# Single edits to an antibody Fv modelled against an MmcQ/YjbR family protein

The starting design was an antibody Fv directed at an MmcQ/YjbR family DNA-binding protein from Bacillota.

Starting design: VH: EVQLVQSGAEVKKPGASVKVSCKASGYTSTLSILHWVRQAPGQGLEWIGGIMPNPGFTKYRQKFQGRVTMTADTSTSTVYMELSSLRSEDTAVYYCARLTLILRPRGARLGDMVWGQGTLVTVSS VL: DVQVTQSPSSLSASVGDRVTITCRSSQSINKNSLLNYLSWYLHKPGKAPQLLIYETSNRASGVPDRFSGSGSGTDFTLTISSLQPEDFATYYCMQSRDIQLTFGQGTKVEIK

Target sequence: MNKKELAAHCLTQTGAREDYPFGPDPLVMKVASKMFALISDEGGFDNIALKCEPETAYLLRQQYAAVKPGYHLNKQHWNTVVMDGTVPDEEIRAMIDHSYALVARKLTRAEKQSLGL

Folding the sequences together gives this model.
């Protein structure tokens, strides 16, 4: 998947929106005020940083060389996935869905109601 | 349906090495751990180690560290366990077992553990 | 190192008996951890081990409801409510911790 395809999948999530809080790179995907994905092409490959439960994050890093601890993020809860072709697209979509679900679960009752969650 | 088929029985002398194969059919799972477990005559089940076939991360029980090597060939869906410096107490049936982890939005969960048929390794002088 | 101790090492029983096997781990089991869980296996000579109970209390597919598991922390129990002829086997508890598996020493259930 490339940056455009990553962003498109993120935007299928209810209440997901793009933001550029740090300038044109990274592209940040948010639900309400919370980030669930950071999409960048820094370092010569498209990549996406995603929130993940710590045990699952550890297992993904042991499964795929392209899955690394989150750059400038809490390494226990964030992975960076490099789009080098070695992680199947279906798995990348599952990782995006997992990140969104983790973040959306932590929204306030008011935020969830406002988004129809 | 995943099936695990192991290589045939082997007879070895003390000091030799043995390499046992475990081939998965119908393999498509993305998160998996393949374990090796043995049972010596009159003994219980003993874990030897585990491997994640891609990119080949391994963890071994300490008593086997330095004598065991596990490798994977993802192109053939086959995992290998090599045990060196064999002794008579290494005589056992060796099993491979595969654990699948399934990533879901609500969180990962365990799939079933599937076992191979076992491989008898006999070490005798 | 995780240590897993089963009790008893063997028992004799008749068809229809209620059988209880206990398992104690040196490391606590957290039900909410993928990498730290407890399972029960049945093993007969010449066959691969058969999963009975996963994650403490869940019956594996095709396992009769006479098998039940319970426990928490470091102490766990497998119960067979009414022993059947096919249940004479060796039973193992197994703890997973950080991918490492540890089996109890086994409990041989023999006909009286």
């Amino acid at each position: 998947m490339n940056k455009k395809e990553l962003a498109a999948h993120c935007l299928t999530q209810t209440g997901a929106r793009e933001d550029y809080p740090f300038g044109p790179d990274p592209l940040v995907m948010k639900v309400a005020s919370k980030m669930f994905a950071l999409i960048s092409d820094e370092g010569g490959f498209d990549n996406i940083a995603l929130k993940c439960e710590p045990e699952t994050a550890y297992l993904l890093r042991q499964q795929y060389a392209a899955v690394k601890p989150g750059y400038h993020l809490n390494k226990q809860h964030w992975n960076t996935v490099v789009m080098d072709g070695t992680v199947p697209d279906e798995e990348i979509r599952a990782m995006i869905d997992h990140s969104y679900a983790l973040v959306a679960r932590k929204l306030t009752r008011a935020e969830k109601q406002s988004l129809g969650l | 349906e995943v099936q695990l088929v192991q290589s045939g029985a082997e007879v070895k002398k003390p000091g030799a090495s043995v390499k046992v194969s475990c081939k998965a059919s119908g393999y498509t799972s993305t998160l998996s751990i393949l374990h090796w477990v043995r049972q010596a005559p009159g003994q219980g089940l003993e874990w030897i180690g585990g491997i994640m076939p891609n990119p080949g991360f391994t963890k071994y029980r300490q008593k086997f560290q330095g004598r065991v090597t596990m490798t994977a060939d993802t192109s053939t869906s086959t995992v290998y366990m090599e045990l060196s410096s064999l002794r008579s107490e290494d005589t056992a049936v060796y099993y491979c077992a595969r654990l699948t982890l399934i990533l879901r939005p609500r969180g990962a969960r365990l799939g079933d553990m599937v076992w191979g048929q076992g491989t008898l390794v006999t070490v005798s002088s | 190192d995780v240590q897993v101790t089963q009790s008893p090492s063997s028992l004799s029983a008749s068809v229809g008996d209620r059988v209880t096997i206990t398992c104690r781990s040196s490391q606590s089991i957290n039900k909410n951890s993928l990498l730290n869980y407890l399972s029960w296996y049945l093993h007969k000579p010449g066959k691969a081990p058969q999963l009975l109970i996963y994650e403490t209390s869940n019956r594996a597919s095709g396992v009769p409801d006479r098998f039940s598991g319970s426990g928490s922390g470091t102490d766990f129990t497998l119960t067979i409510s009414s022993l059947q002829p096919e249940d004479f086997a060796t039973y193992y508890c197994m703890q997973s911790r950080d991918i490492q598996l540890t089996f109890g020493q086994g409990t041989k259930v023999e006909i009286k």

All structures and binding outcomes described here were predicted, and none was measured. Binder residues carry the prefix H: (heavy chain) or L: (light chain), and target residues have no prefix. Numbering is sequential along each chain.

The Fv sat on a largely helical surface. CDR-H1 and CDR-H2 gathered around Q62 and Q63, with H:L31 also reaching L60. In CDR-H3, H:L101 rested against L59, and H:L103 against A94, M95 and H98. CDR-L1 formed hydrogen bonds to E55 and placed L:L35 beside L59. Each step edited the parent sequence, meaning the best design up to that point, and was compared with it.

## 1. H:I33Y

With H:I33Y included, the binder was predicted to fall far short of the parent sequence. This CDR-H1 isoleucine had no consistent contact with the target, yet the tyrosine variant could not be placed reliably. The larger ring may have disturbed the loops that did make contact. The edit was dropped.

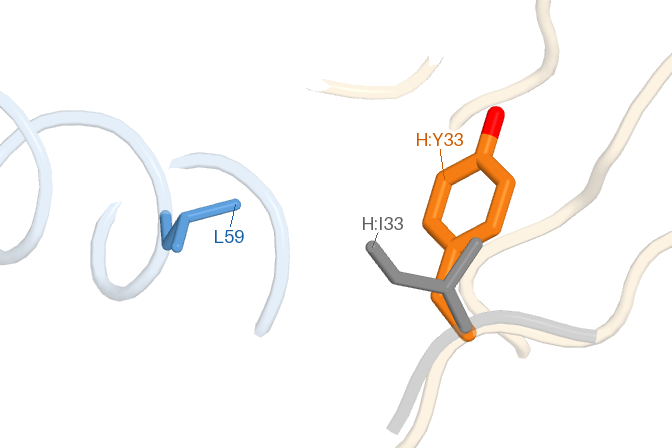
H:I33Y near L59, with the variant laid onto the earlier pose, the old side chain in gray, the new one in orange and the target in blue. Throughout, dashed lines are the polar contacts of just the one model drawn; the text follows the consensus of the predictions, so the two can differ.

## 2. H:P55S

Put simply, H:P55S made the modelled binder hold the target more tightly. The CDR-H2 proline had rested against Q63. Serine kept that contact and added a hydrogen bond to the Q62 backbone, a plausible benefit of its small hydroxyl side chain. Elsewhere, H:M52 gained contact with Q63, and L:L35 with Y58. The edit was carried forward.

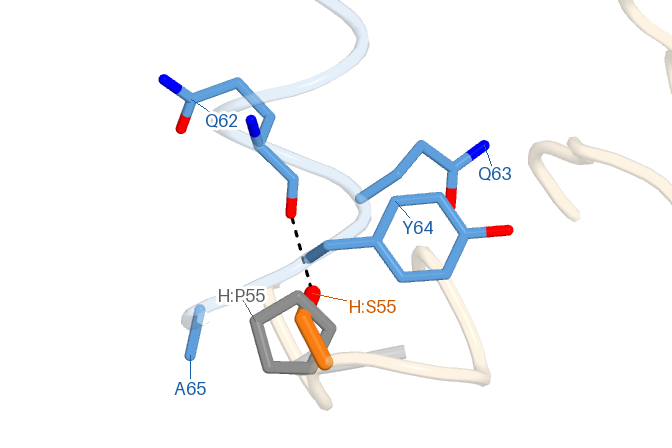
H:P55S with Q62, Q63, Y64 and A65.

## 3. H:L31R

Under H:L31R, the predicted interface became neither clearly stronger nor weaker. Leucine in CDR-H1 had touched L60 and Q63, whereas arginine touched L60 and Y64 and formed a salt bridge with E91. H:T30 also reached Y64, and H:R104 made a backbone hydrogen bond to H98. The lost Q63 contact and the cost of removing water from charged groups may have offset these gains. Leucine was retained.

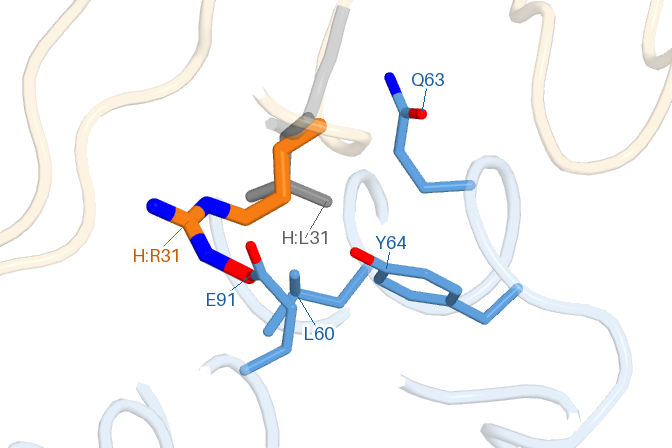
H:L31R with L60, Q63, Y64 and E91.

## 4. H:M52N

The computed grip of the H:M52N variant loosened sharply. Methionine in CDR-H2 had lain against Q62 and Q63, but with asparagine no dependable binding arrangement emerged. The shorter, polar side chain probably could not replace methionine's nonpolar packing surface. The edit was discarded.

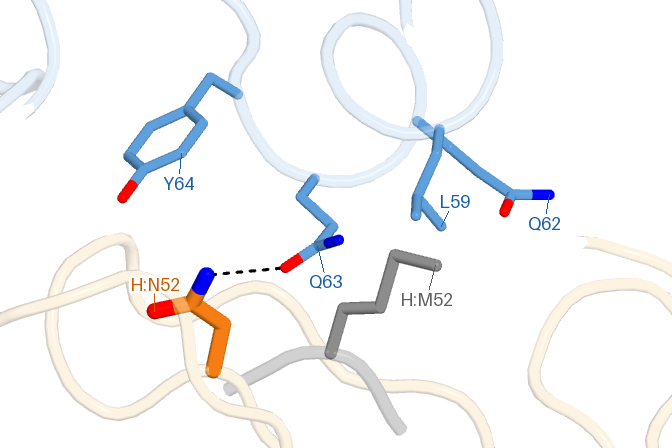
H:M52N with L59, Q62, Q63 and Y64.

## 5. L:L35N

As long as it carried L:L35N, the binder was expected to underperform the parent sequence. The CDR-L1 leucine had covered E55, Y58 and L59. Asparagine made no lasting contact, and the hydrogen bond from L:S33 to E55 disappeared. A new contact between H:F57 and Y58 and a salt bridge between L:R97 and E55 apparently did not make up for the lost hydrophobic packing. Leucine stayed.

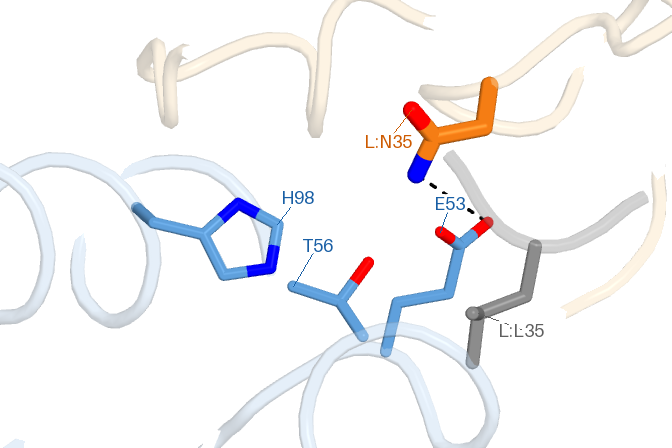
L:L35N with E53, T56 and H98, the old binder laid onto the new pose.

## 6. H:F57K

H:F57K made the binder stick more tightly in the prediction. Both phenylalanine and lysine at this CDR-H2 position lay against Q62, so the contacts in this comparison did not explain the gain. Lysine, with its flexible carbon chain and charged tip, may have suited the polar surroundings better than an aromatic ring. The edit joined H:P55S in the parent sequence.

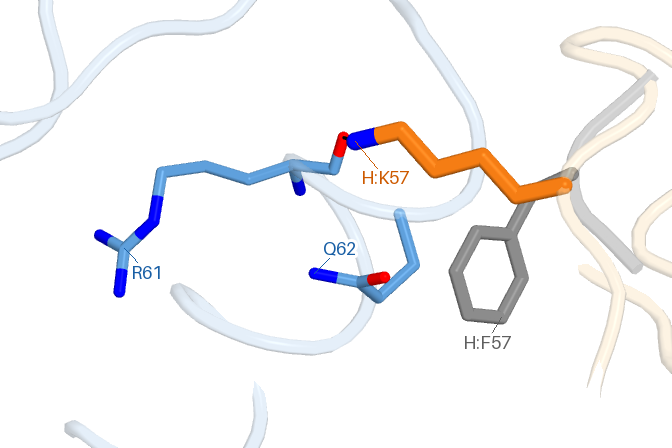
H:F57K with R61 and Q62.

## 7. H:R104P

Under H:R104P, the modelled interface became much weaker. The CDR-H3 arginine had only grazed H98, and proline made a backbone hydrogen bond to it, so direct contacts did not account for the loss. Proline restricts backbone geometry and lacks an amide hydrogen, either of which could have strained the loop next to H:L103. The edit was not kept.

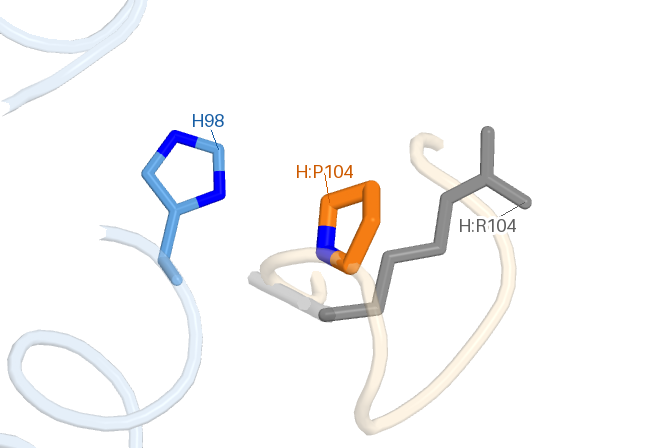
H:R104P with H98.

## 8. H:M52F

The predicted grip of the H:M52F variant tightened. In this parent sequence, methionine contacted only Q62, whereas phenylalanine spanned L59, Q62 and Q63. Together with the asparagine result, this suggested a preference for a large nonpolar group that could cover the leucine and the carbon portions of the glutamines. The edit was carried forward with H:P55S and H:F57K.

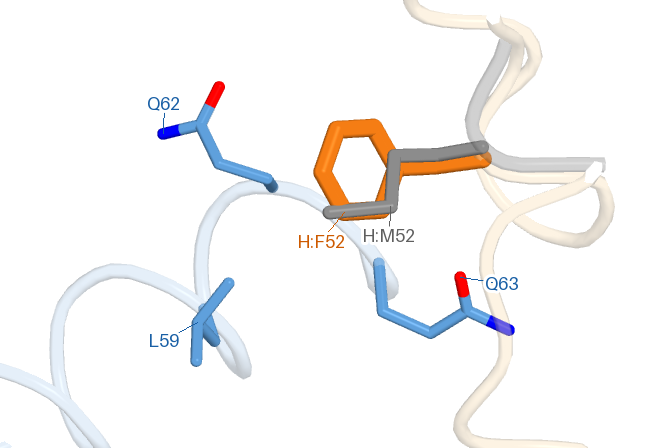
H:M52F with L59, Q62 and Q63.

## 9. H:T30I

With H:T30I included, the binder was predicted to track the parent sequence closely. The CDR-H1 threonine had made a backbone hydrogen bond to Q63, a hydrogen bond to Y64 and a contact with P88. Isoleucine made backbone hydrogen bonds to Q63 and Y64 and touched P88, E90 and E91. However, H:L101 lost contact with L59, perhaps cancelling the wider coverage. Threonine was retained.

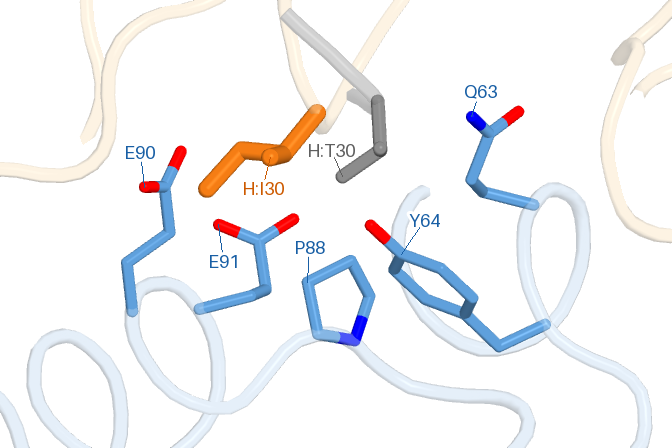
H:T30I with Q63, Y64, P88, E90 and E91.

## 10. L:N32H

In short, L:N32H left the modelled binder holding on about as before. Asparagine in CDR-L1 had only brushed E55, and histidine found no consistent partner. Neither side chain appeared to contribute much to the interface, and the edit was set aside.

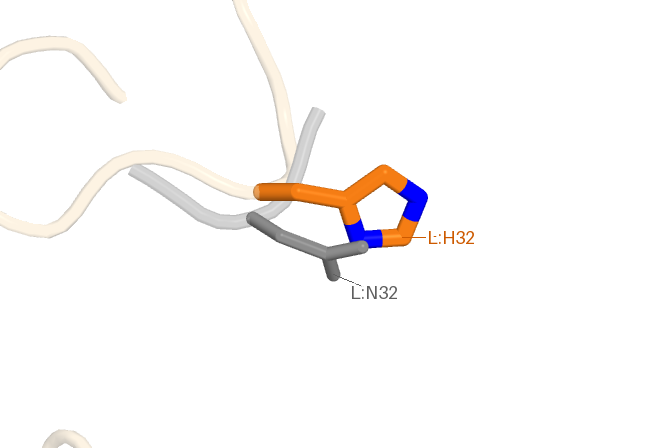
L:N32H, with no target residue close enough to be drawn.

## 11. H:R106D

Under H:R106D, the computed strength of the interface hardly changed. The CDR-H3 arginine had made marginal contact with H98 and R105. Aspartate merely skimmed H98, and the contact between H:L101 and L59 was lost. Tolerance of a charge reversal suggested that charge mattered little here. The parent sequence was unchanged.

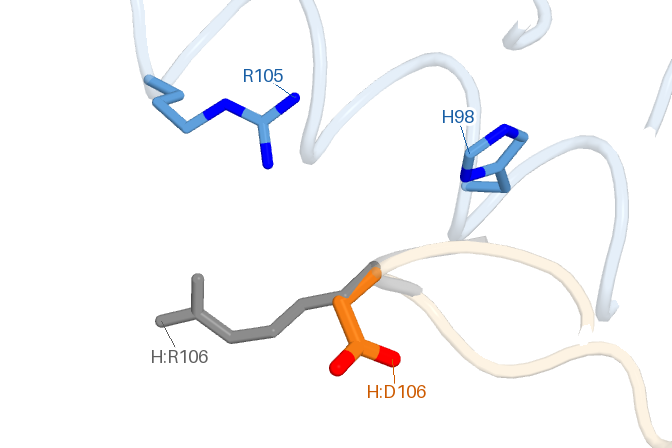
H:R106D with H98 and R105.

## 12. H:T30K

The expected grip of the H:T30K variant neither tightened nor loosened appreciably. Lysine kept the backbone hydrogen bond to Q63 but gave up threonine's interactions with Y64 and P88, and H:L101 again lost L59. Threonine, isoleucine and lysine all shared the Q63 bond, which may explain their similar performance. The edit was not adopted.

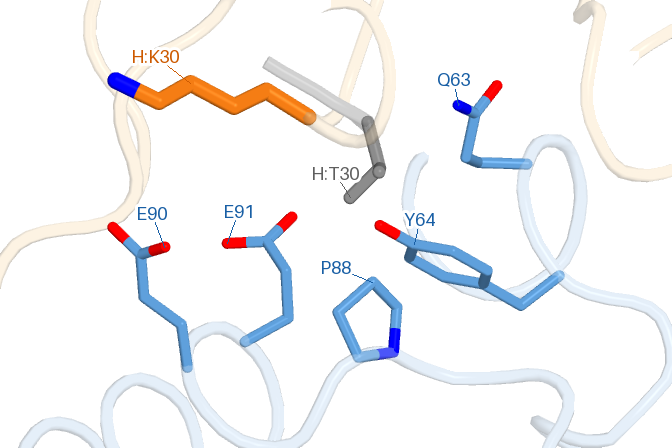
H:T30K with Q63, Y64, P88, E90 and E91.

## 13. H:P105T

Carrying H:P105T, the binder was predicted to roughly match the parent sequence. Threonine lost the CDR-H3 proline's contact with D97 but preserved the backbone hydrogen bond to H98. That bond may have mattered more than the ring's packing. Proline was retained.

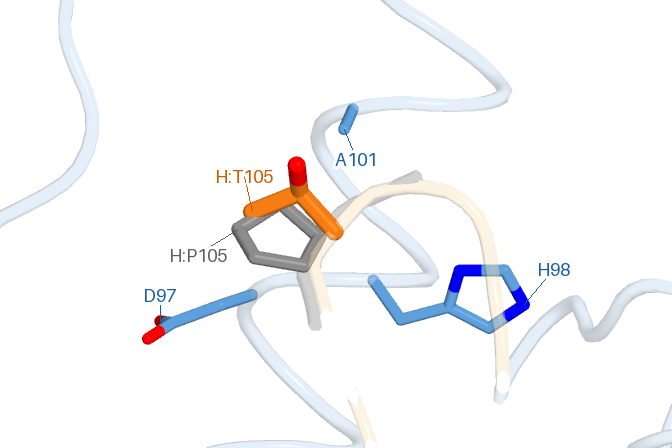
H:P105T with D97, H98 and A101.

## 14. H:F52E

Put simply, H:F52E made the modelled binder stick far less tightly. Glutamate gave up the ring's contacts with L59, Q62 and Q63, instead touching and hydrogen bonding to Y58 as the pose shifted. H:T30 and H:N54 lost their interactions with Q63, and H:L31 left L60. In exchange, H:Y27 met P88, H:L101 met L60 and H:N54 bonded to the R61 backbone. As with asparagine, a polar group seemed a poor substitute for nonpolar bulk. The edit was rejected.

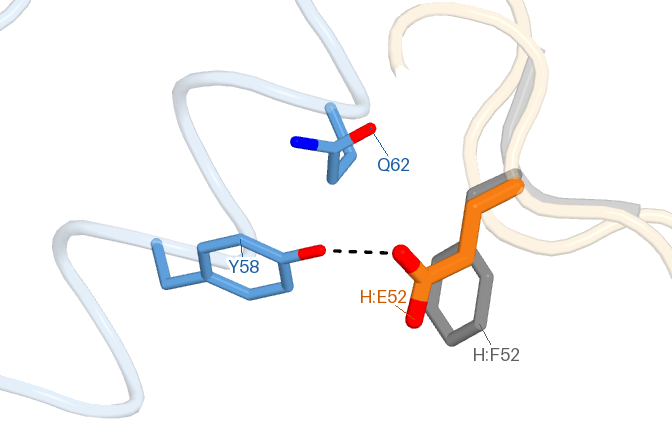
H:F52E with Y58 and Q62, the old binder laid onto the new pose.

## The resulting design and the target's preferences

The best design in the series came from step 8 and combined H:M52F, H:P55S and H:F57K. It was predicted to bind far better than the starting design, with a confidently modelled interface.

Final design: VH: EVQLVQSGAEVKKPGASVKVSCKASGYTSTLSILHWVRQAPGQGLEWIGGIFPNSGKTKYRQKFQGRVTMTADTSTSTVYMELSSLRSEDTAVYYCARLTLILRPRGARLGDMVWGQGTLVTVSS VL: DVQVTQSPSSLSASVGDRVTITCRSSQSINKNSLLNYLSWYLHKPGKAPQLLIYETSNRASGVPDRFSGSGSGTDFTLTISSLQPEDFATYYCMQSRDIQLTFGQGTKVEIK

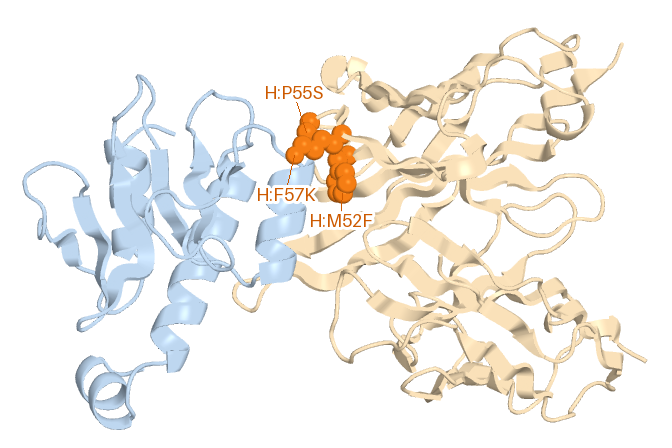
The whole final complex, with the target in pale blue, the binder in pale orange and the side chains that differ from the start as orange spheres.

The predictions favored nonpolar side chains around L59: an aromatic ring at H:52, extending to Q62 and Q63, and leucine at L:35, extending to E55 and Y58. Nearby, they favored polar groups able to bond to the target's backbone. In the final model, H:S55 did so at Q62 and Q63, and H:K57 at R61. H:L101 on L59, H:L103 on A94, M95 and H98, and the CDR-L1 hydrogen bonds to E55 also supported that interface, although those binder residues were never edited.

The substitutions tried at H:30, H:31, H:105, H:106 and L:32 made little predicted difference, even when they added a salt bridge. The predictions disfavored asparagine or glutamate at H:52 and asparagine at L:35. They also strongly disfavored tyrosine at H:33 and proline at H:104, so having little direct contact with the target did not make a position safe to change.